# A minibinder against a DUF86 domain-containing protein

The target was a DUF86 domain-containing protein from Pseudomonadota, or possibly one domain of it. Its binding site was a mostly helical surface where hydrophobic side chains lay among arginines. All structures and binding outcomes described here came from computation rather than measurement.

Target sequence: MKDRLVLLRHLADCLQRIRDYTADGHEQFLSDRKTQDAVIRNLEIVGQIVRDLGPEYLAGQRPEVPWTRIAGARNILAHQYLGVDLSLVWNIVERDLTALEVAARQLIENSTES

Starting binder, 66 residues: MKIKLTKKQLVMLQMGNHFADFEHEGAVKKLKENGELTDDAKKEARPRQAVFDDIDLKLDKAIDEQ

The two are predicted to dock like this:
């Protein structure tokens, strides 16, 4: 891991894309394969970034976020051809996205102040 | 004795573990919102979260090794 701020900016970018792609809600997400694929790909990248940053480090900074579960999702999502449940994907969007966005923003602000 | 699992089985178990994690998280959240999250319930909830995380990490490693 070379630069934490670079990874955090990528995390924030991916989270924004997921927010934009899911803006039309759950039913549209379930009916549009391109939206599903885009969300899944970005969540996979999010999980990889969380793993690269270190879930233990992140938990020390923002313990309210389920960093371990987010990092683990990358394997599930990377192997979606084996059968990923869209309900799991939507649980992450519905339950975790806001906390991830807040955490990413705060961590970026903390890094740019030092 | 070991149990041998295919990559598909491991991914499905990891998904199942995530669903259980979400369900447990939701149950705890409801208790908190209702003012029903006792100190005893808090003591039960934290060890269960650690088990979900440990299972997740072990399955993650097993999938990576396939």
């Amino acid at each position: 891991m070379k630069d934490r701020l670079v990874l955090l900016r990528h995390l924030a970018d991916c989270l924004q894309r997921i927010r934009d792609y899911t803006a039309d809600g759950h039913e549209q997400f379930l009916s549009d394969r391109k939206t599903q694929d885009a969300v899944i790909r970005n969540l996979e990248i999010v999980g990889q970034i969380v793993r690269d940053l270190g879930p233990e480090y992140l938990a020390g900074q923002r313990p309210e976020v389920p960093w371990t579960r987010i990092a683990g999702a990358r394997n599930i999502l990377a192997h979606q051809y084996l059968g990923v449940d869209l309900s799991l994907v939507w649980n992450i969007v519905e339950r975790d996205l806001t906390a991830l966005e807040v955490a990413a923003r705060q961590l970026i602000e903390n890094s740019t102040e030092s | 004795m070991k149990i041998k699992l295919t990559k598909k089985q491991l991914v499905m178990l990891q998904m199942g573990n995530h669903f259980a994690d979400f369900e447990h998280e939701g149950a705890v959240k409801k208790l908190k919102e209702n003012g029903e999250l006792t100190d005893d319930a808090k003591k039960e909830a934290r060890p269960r979260q650690a088990v979900f995380d440990d299972i997740d990490l072990k399955l993650d490693k097993a999938i990576d090794e396939q």

The binder's first helix ran from target His79 and Leu82, across Ile76 and Leu88, to Arg69 and Arg95. Its second helix met target Thr68, Asn75, Arg51 and Arg74. Each variant was built on and compared with the incumbent, the best design up to that point.

## The hydrophobic centre and the second helix

M15T with D56N was predicted to strengthen binding, and both were kept. Binder Met15 had reached target Ile76, Val84 and Leu88, whereas the shorter threonine touched only Ile76. On the second helix, Asp56 had only grazed the target, but Asn56 rested against target Thr68 and hydrogen-bonded to its backbone. An amide can donate such a bond and a carboxylate cannot, though neither substitution was tested alone.

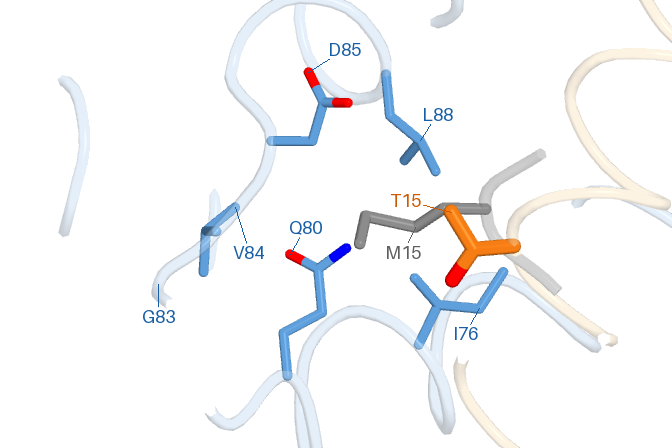
M15T near target Ile76, Val84 and Leu88, with the old side chain gray, the new one orange and target residues blue. Dashes in these pictures mark polar contacts in a single prediction; the text counts only contacts that most of the models share.

Q14L with E65A was predicted to weaken binding and was dropped. Binder Leu14 lay against target Gly72 and Ile76, as glutamine had, and position 65 had no lasting contact either way. Binder Asn56 lost its backbone bond to target Thr68, but other contacts formed, leaving the cause unclear.

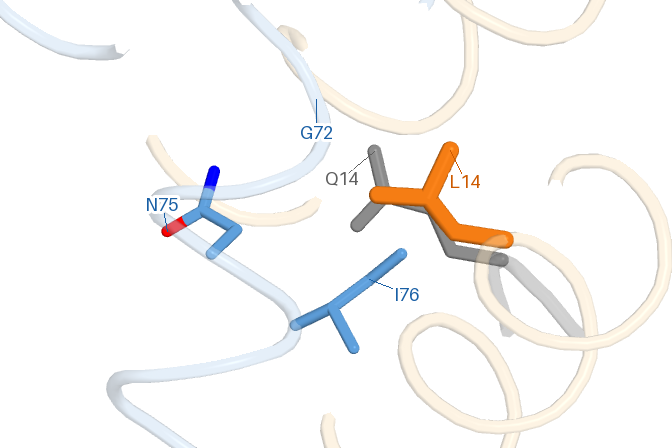
Q14L beside target Gly72, Asn75 and Ile76.

L57F with D64V was predicted to be very harmful, and the variant could not be placed reliably on the target. In the incumbent, Leu57 touched target Thr68, and Asp64 formed salt bridges with target Arg51 and Arg74. Valine cannot pair with those charges, a plausible cost, although the bulkier phenylalanine may also have mattered.

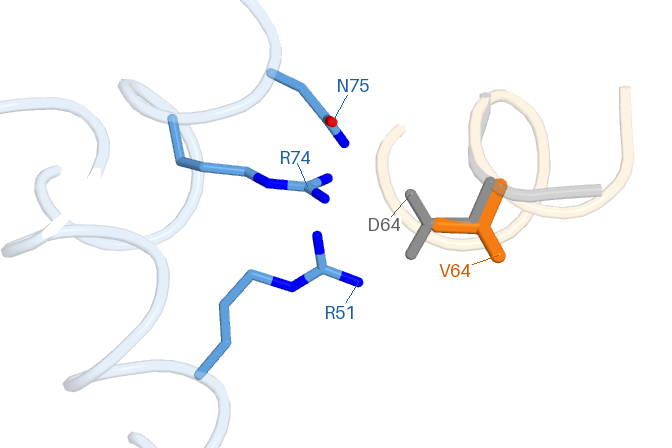
D64V laid onto the earlier pose, near target Arg51, Arg74 and Asn75.

Together, F19N and F22M were predicted to boost binding, giving a new incumbent. Binder Phe19 had leaned on target Leu88, while Asn19 only brushed Asp85 and Leu88. Binder Met22 preserved the packing against target Arg69, Asn91 and Arg95, along with a backbone hydrogen bond to Arg95. Neither aromatic ring seemed necessary, but the contacts did not explain the gain.

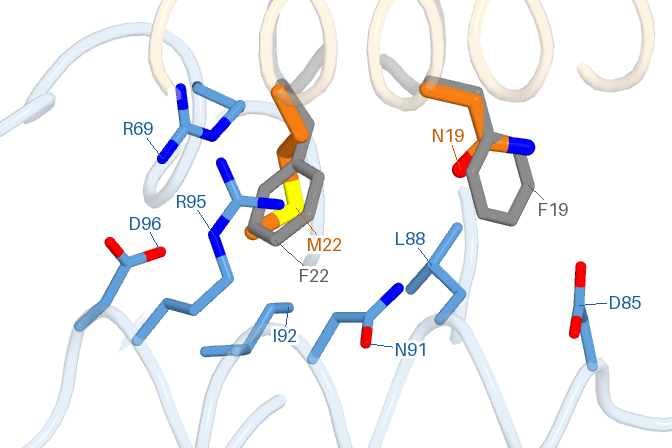
F22M and F19N among target Arg69, Leu88, Asn91 and Arg95.

Pairing Q14L with N56H was predicted to be harmless but no improvement, so the incumbent stayed. Binder Leu14 again covered target Gly72 and Ile76. Binder His56 touched target Thr68 and Arg69 without asparagine's backbone bond, and a new hydrogen bond from binder Asp53 to Thr68 may have compensated.

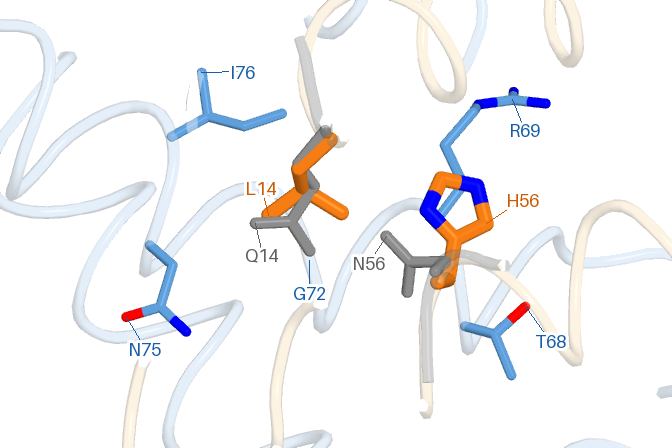
Q14L and N56H near target Thr68, Arg69, Gly72 and Ile76.

K8E with H18W was predicted to diminish binding sharply. Binder Lys8 had rested on target Tyr81, but glutamate found no steady partner. Binder Trp18 kept histidine's neighbours, target Arg69, Ile76, Leu88 and Ile92, while binder Gln14 lost touch with target Gly72. The larger ring may have crowded the centre, though the charge reversal at position 8 could also have been responsible.

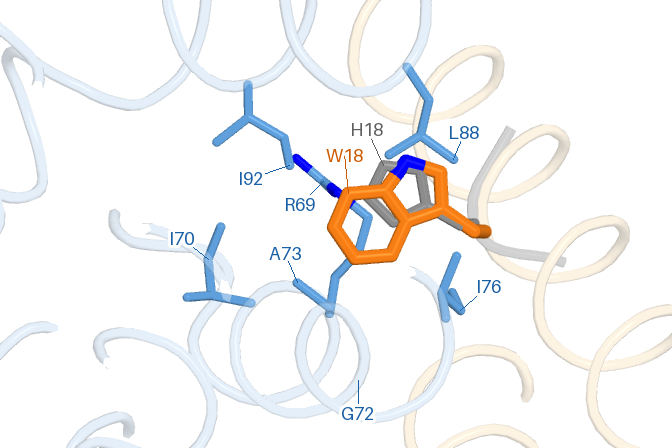
H18W surrounded by target Arg69, Ile76, Leu88 and Ile92.

## The arginine patches and the loop edge

The alanine substitutions D21A and D64A were predicted to be harmful. Binder position 21 gave up its salt bridge to target Arg69. Position 64 lost its bridges to target Arg51 and Arg74 and its hydrogen bond to Asn75. Binder Asp60 picked up Arg51, apparently too little to make up for the missing carboxylates.

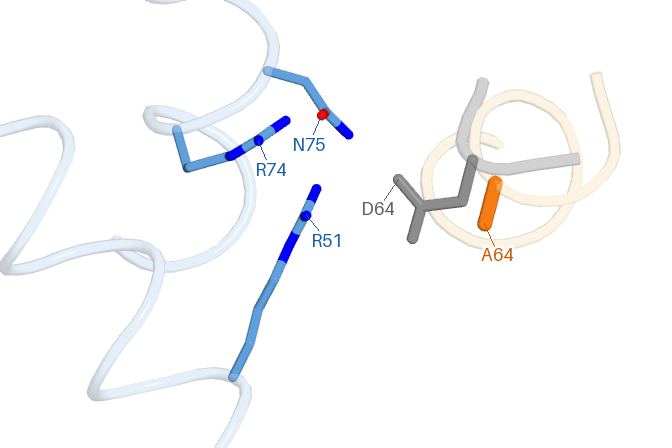
D64A facing target Arg51, Arg74 and Asn75.

With D21E and L57R, predicted binding was essentially unchanged, and neither was adopted. Binder Glu21 touched target Arg69 without forming a salt bridge, suggesting that side-chain length mattered as well as charge. Binder Arg57 traded its contact with target Thr68 for a bridge to Glu56, so a loss and a gain may have cancelled.

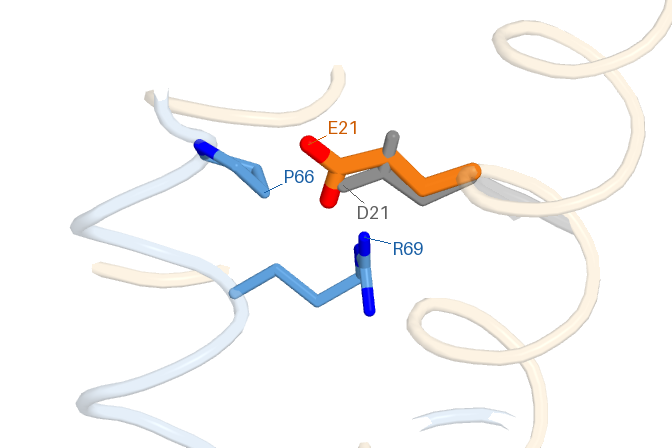
D21E next to target Pro66 and Arg69.

D21M with M22L was predicted to weaken binding. Binder Met21 lay along target Arg69 but offered no opposite charge. The branched Leu22 still met target Arg69 and Arg95, yet lost the Asn91 contact and the backbone hydrogen bond to Arg95. Either substitution could have accounted for the decline.

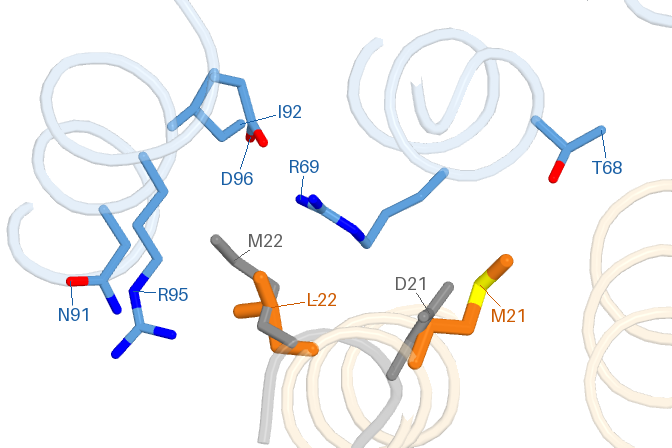
M22L and D21M near target Arg69, Asn91 and Arg95.

A variant carrying K8F and D64P was predicted to diminish binding. Binder Phe8 reached target Leu82 as well as Tyr81 in the loop, while Pro64 kept none of aspartate's polar contacts. Proline also tends to disrupt helices, and these costs probably outweighed any benefit from the added packing.

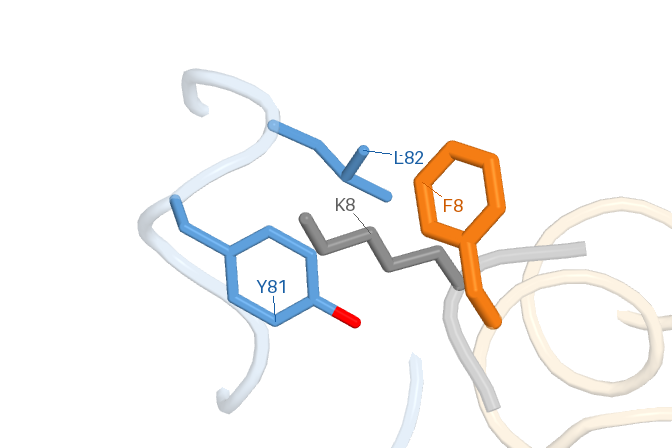
K8F beside target Tyr81 and Leu82.

E25L and D64S were predicted to weaken binding greatly, leaving no dependable model of the complex. The incumbent's Glu25 bridged target Arg69 and Arg95, despite sitting near the like-charged Asp96. Removing it along with Asp64 took an acid from each arginine patch, which likely cost more than any relief of repulsion returned.

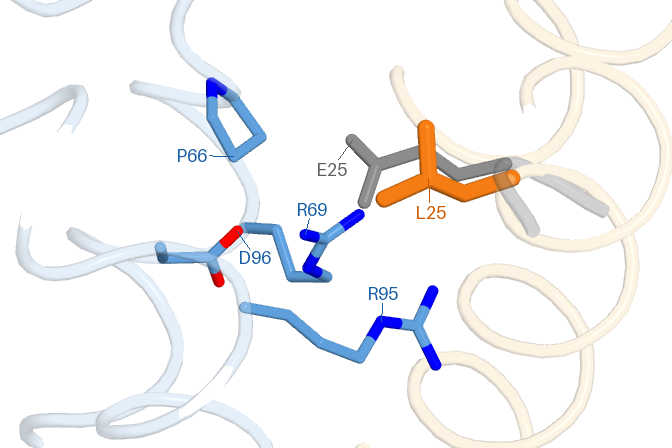
E25L laid onto the earlier pose, near target Arg69, Arg95 and Asp96.

## Along the face of the first helix

Q14N with L57I was predicted to be very harmful. Binder Asn14 stayed on target Ile76 and hydrogen-bonded to the Gly72 backbone, and binder Ile57 still touched target Thr68. Binder Lys8 moved from target Tyr81 to Leu82, and binder Asn56 lost its backbone bond. These shifts hardly explained so large a drop, though both new residues favor helices less than those they replaced.

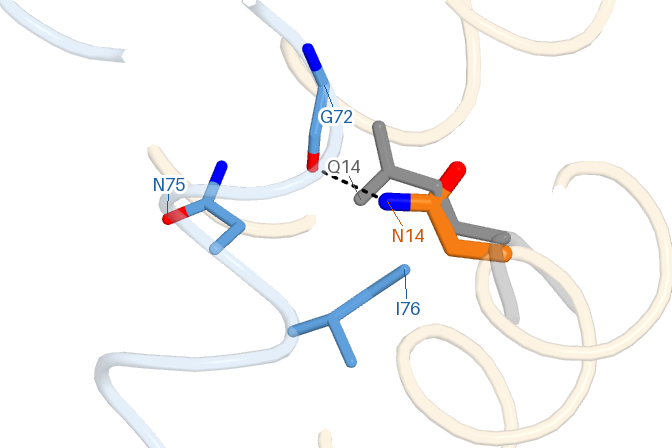
Q14N alongside target Gly72, Asn75 and Ile76.

For H18Y with I63V, the prediction was weaker binding. Binder Tyr18 retained histidine's partners, and Val63 still touched target Asn75. Elsewhere, binder Glu25 lost its bridge to target Arg95, and binder Gln14 came off target Gly72, as it had in the tryptophan variant. A larger ring may have nudged the helix.

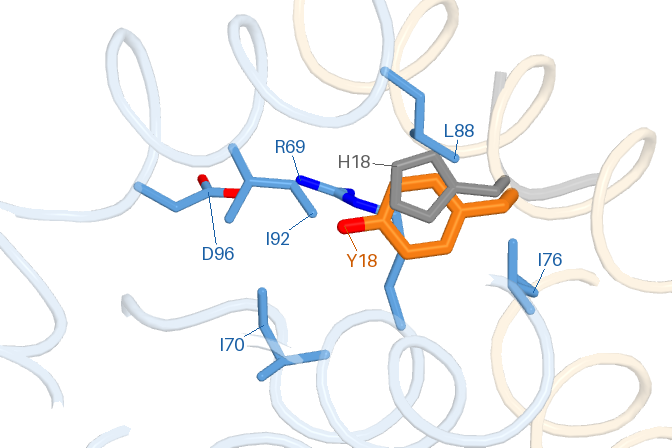
H18Y among target Arg69, Ile76, Leu88 and Ile92.

V11S with D64H was predicted to diminish binding severely, and no trustworthy bound arrangement emerged. Binder Val11 had sat against target His79, where serine would offer less nonpolar surface. Histidine at binder position 64 would lack the negative charge that suited target Arg51 and Arg74. The effects could not be separated.

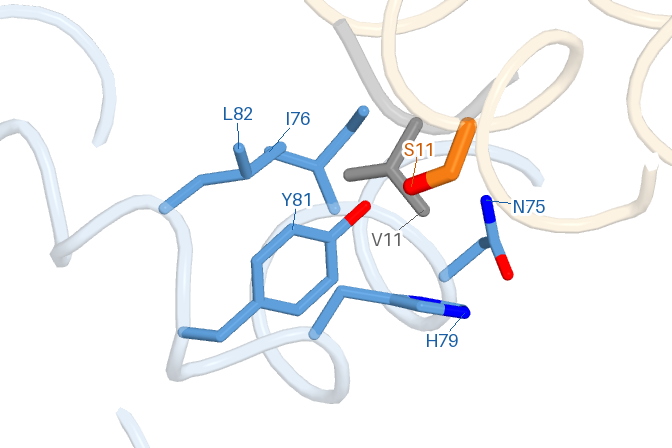
V11S laid onto the earlier pose, near target His79, Tyr81 and Leu82.

Q14L with E23A was predicted to be helpful, and this variant became the incumbent. Binder Leu14 put a nonpolar, helix-favoring side chain over target Gly72 and Ile76, while position 23 made no steady contact before or after. Binder Asp60 gained a bridge to target Arg51, and binder Asn56 lost its backbone bond. The same shifts had accompanied Q14L with E65A, so they did not explain the gain. Because Q14L fared differently with each partner, alanine may have contributed indirectly, perhaps by stabilizing the helix.

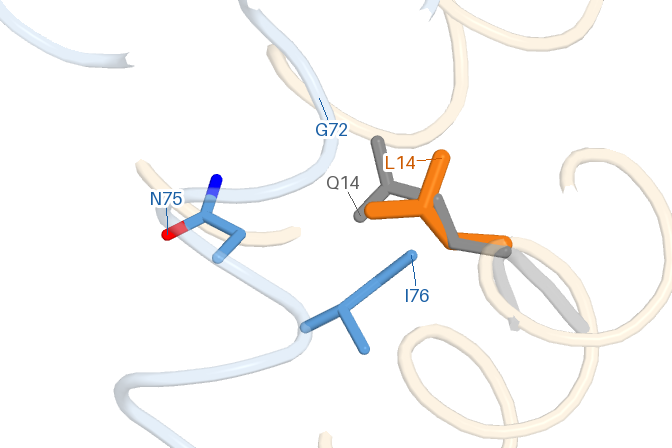
Q14L with target Gly72, Asn75 and Ile76.

Combining H18Y and N19Q was predicted to weaken binding. Binder Tyr18 gained target Ile70 and a hydrogen bond to Asp96 but left Leu88, which binder Gln19 only skimmed. As before, a larger ring at position 18 appeared to fit less well, even with a new polar contact.

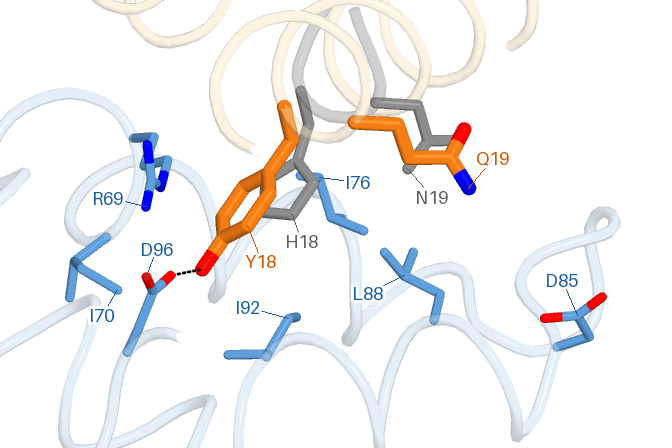
H18Y and N19Q near target Ile70, Ile76, Leu88 and Asp96.

M22K with D53Y was predicted to be very harmful, and the binder's position became uncertain. Lysine at binder position 22 would bring positive charge close to target Arg69 and Arg95, making repulsion a likely factor. Tyrosine would also add bulk where binder Asp53 had touched target Thr68.

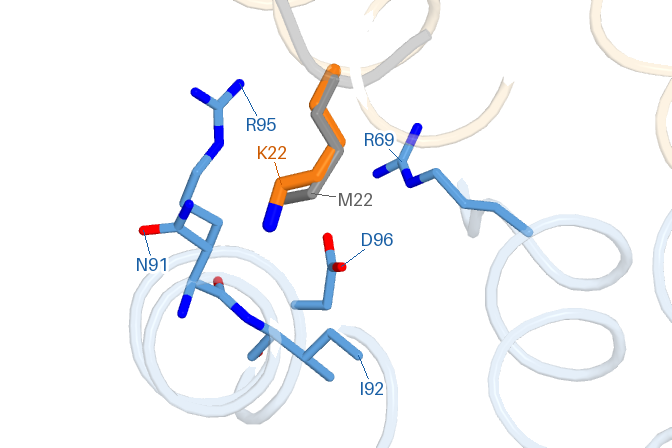
M22K laid onto the earlier pose, near target Arg69, Asn91 and Arg95.

## The interface as a whole

The best design carried Q14L, M15T, F19N, F22M, E23A and D56N. It was predicted to bind far better than the starting binder, with a confidently modelled interface.

Final sequence: MKIKLTKKQLVMLLTGNHNADMAHEGAVKKLKENGELTDDAKKEARPRQAVFDDINLKLDKAIDEQ

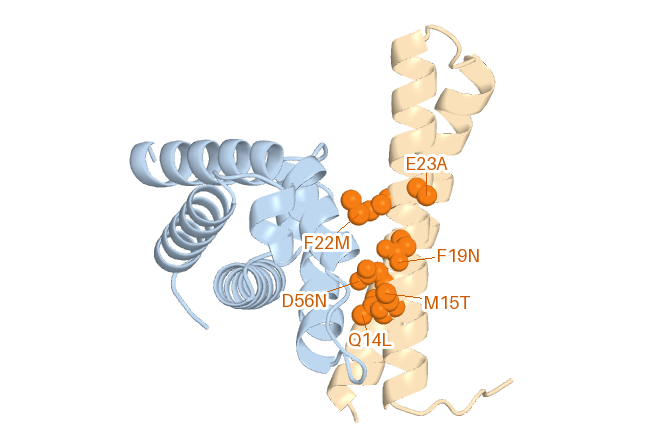
The final complex, with the target pale blue, the binder pale orange and side chains that differ from the start as orange spheres.

The predictions favored a binder with moderately sized side chains at the centre and acids on both flanks. In the centre, binder Leu14, Thr15 and His18 covered target Ile76, with His18 also reaching Leu88 and Ile92. Flexible, neutral Met22 fitted between target Arg69 and Arg95. Binder Lys8 and Val11 supplied packing around target His79 and Tyr81, while positions 56 and 57, near target Thr68, tolerated some change.

On one flank, binder Asp21 and Glu25 served the target's Arg69 and Arg95 patch. On the other, binder Asp60 and Asp64 engaged target Arg51 and Asn75. Although substitutions were always tested in pairs, every variant that replaced Asp64 or enlarged His18 was predicted to bind more weakly. The predictions therefore favored keeping those residues, and argued more tentatively against neutral side chains at 21 and 25, a positive charge at 22, and asparagine at 14 or serine at 11.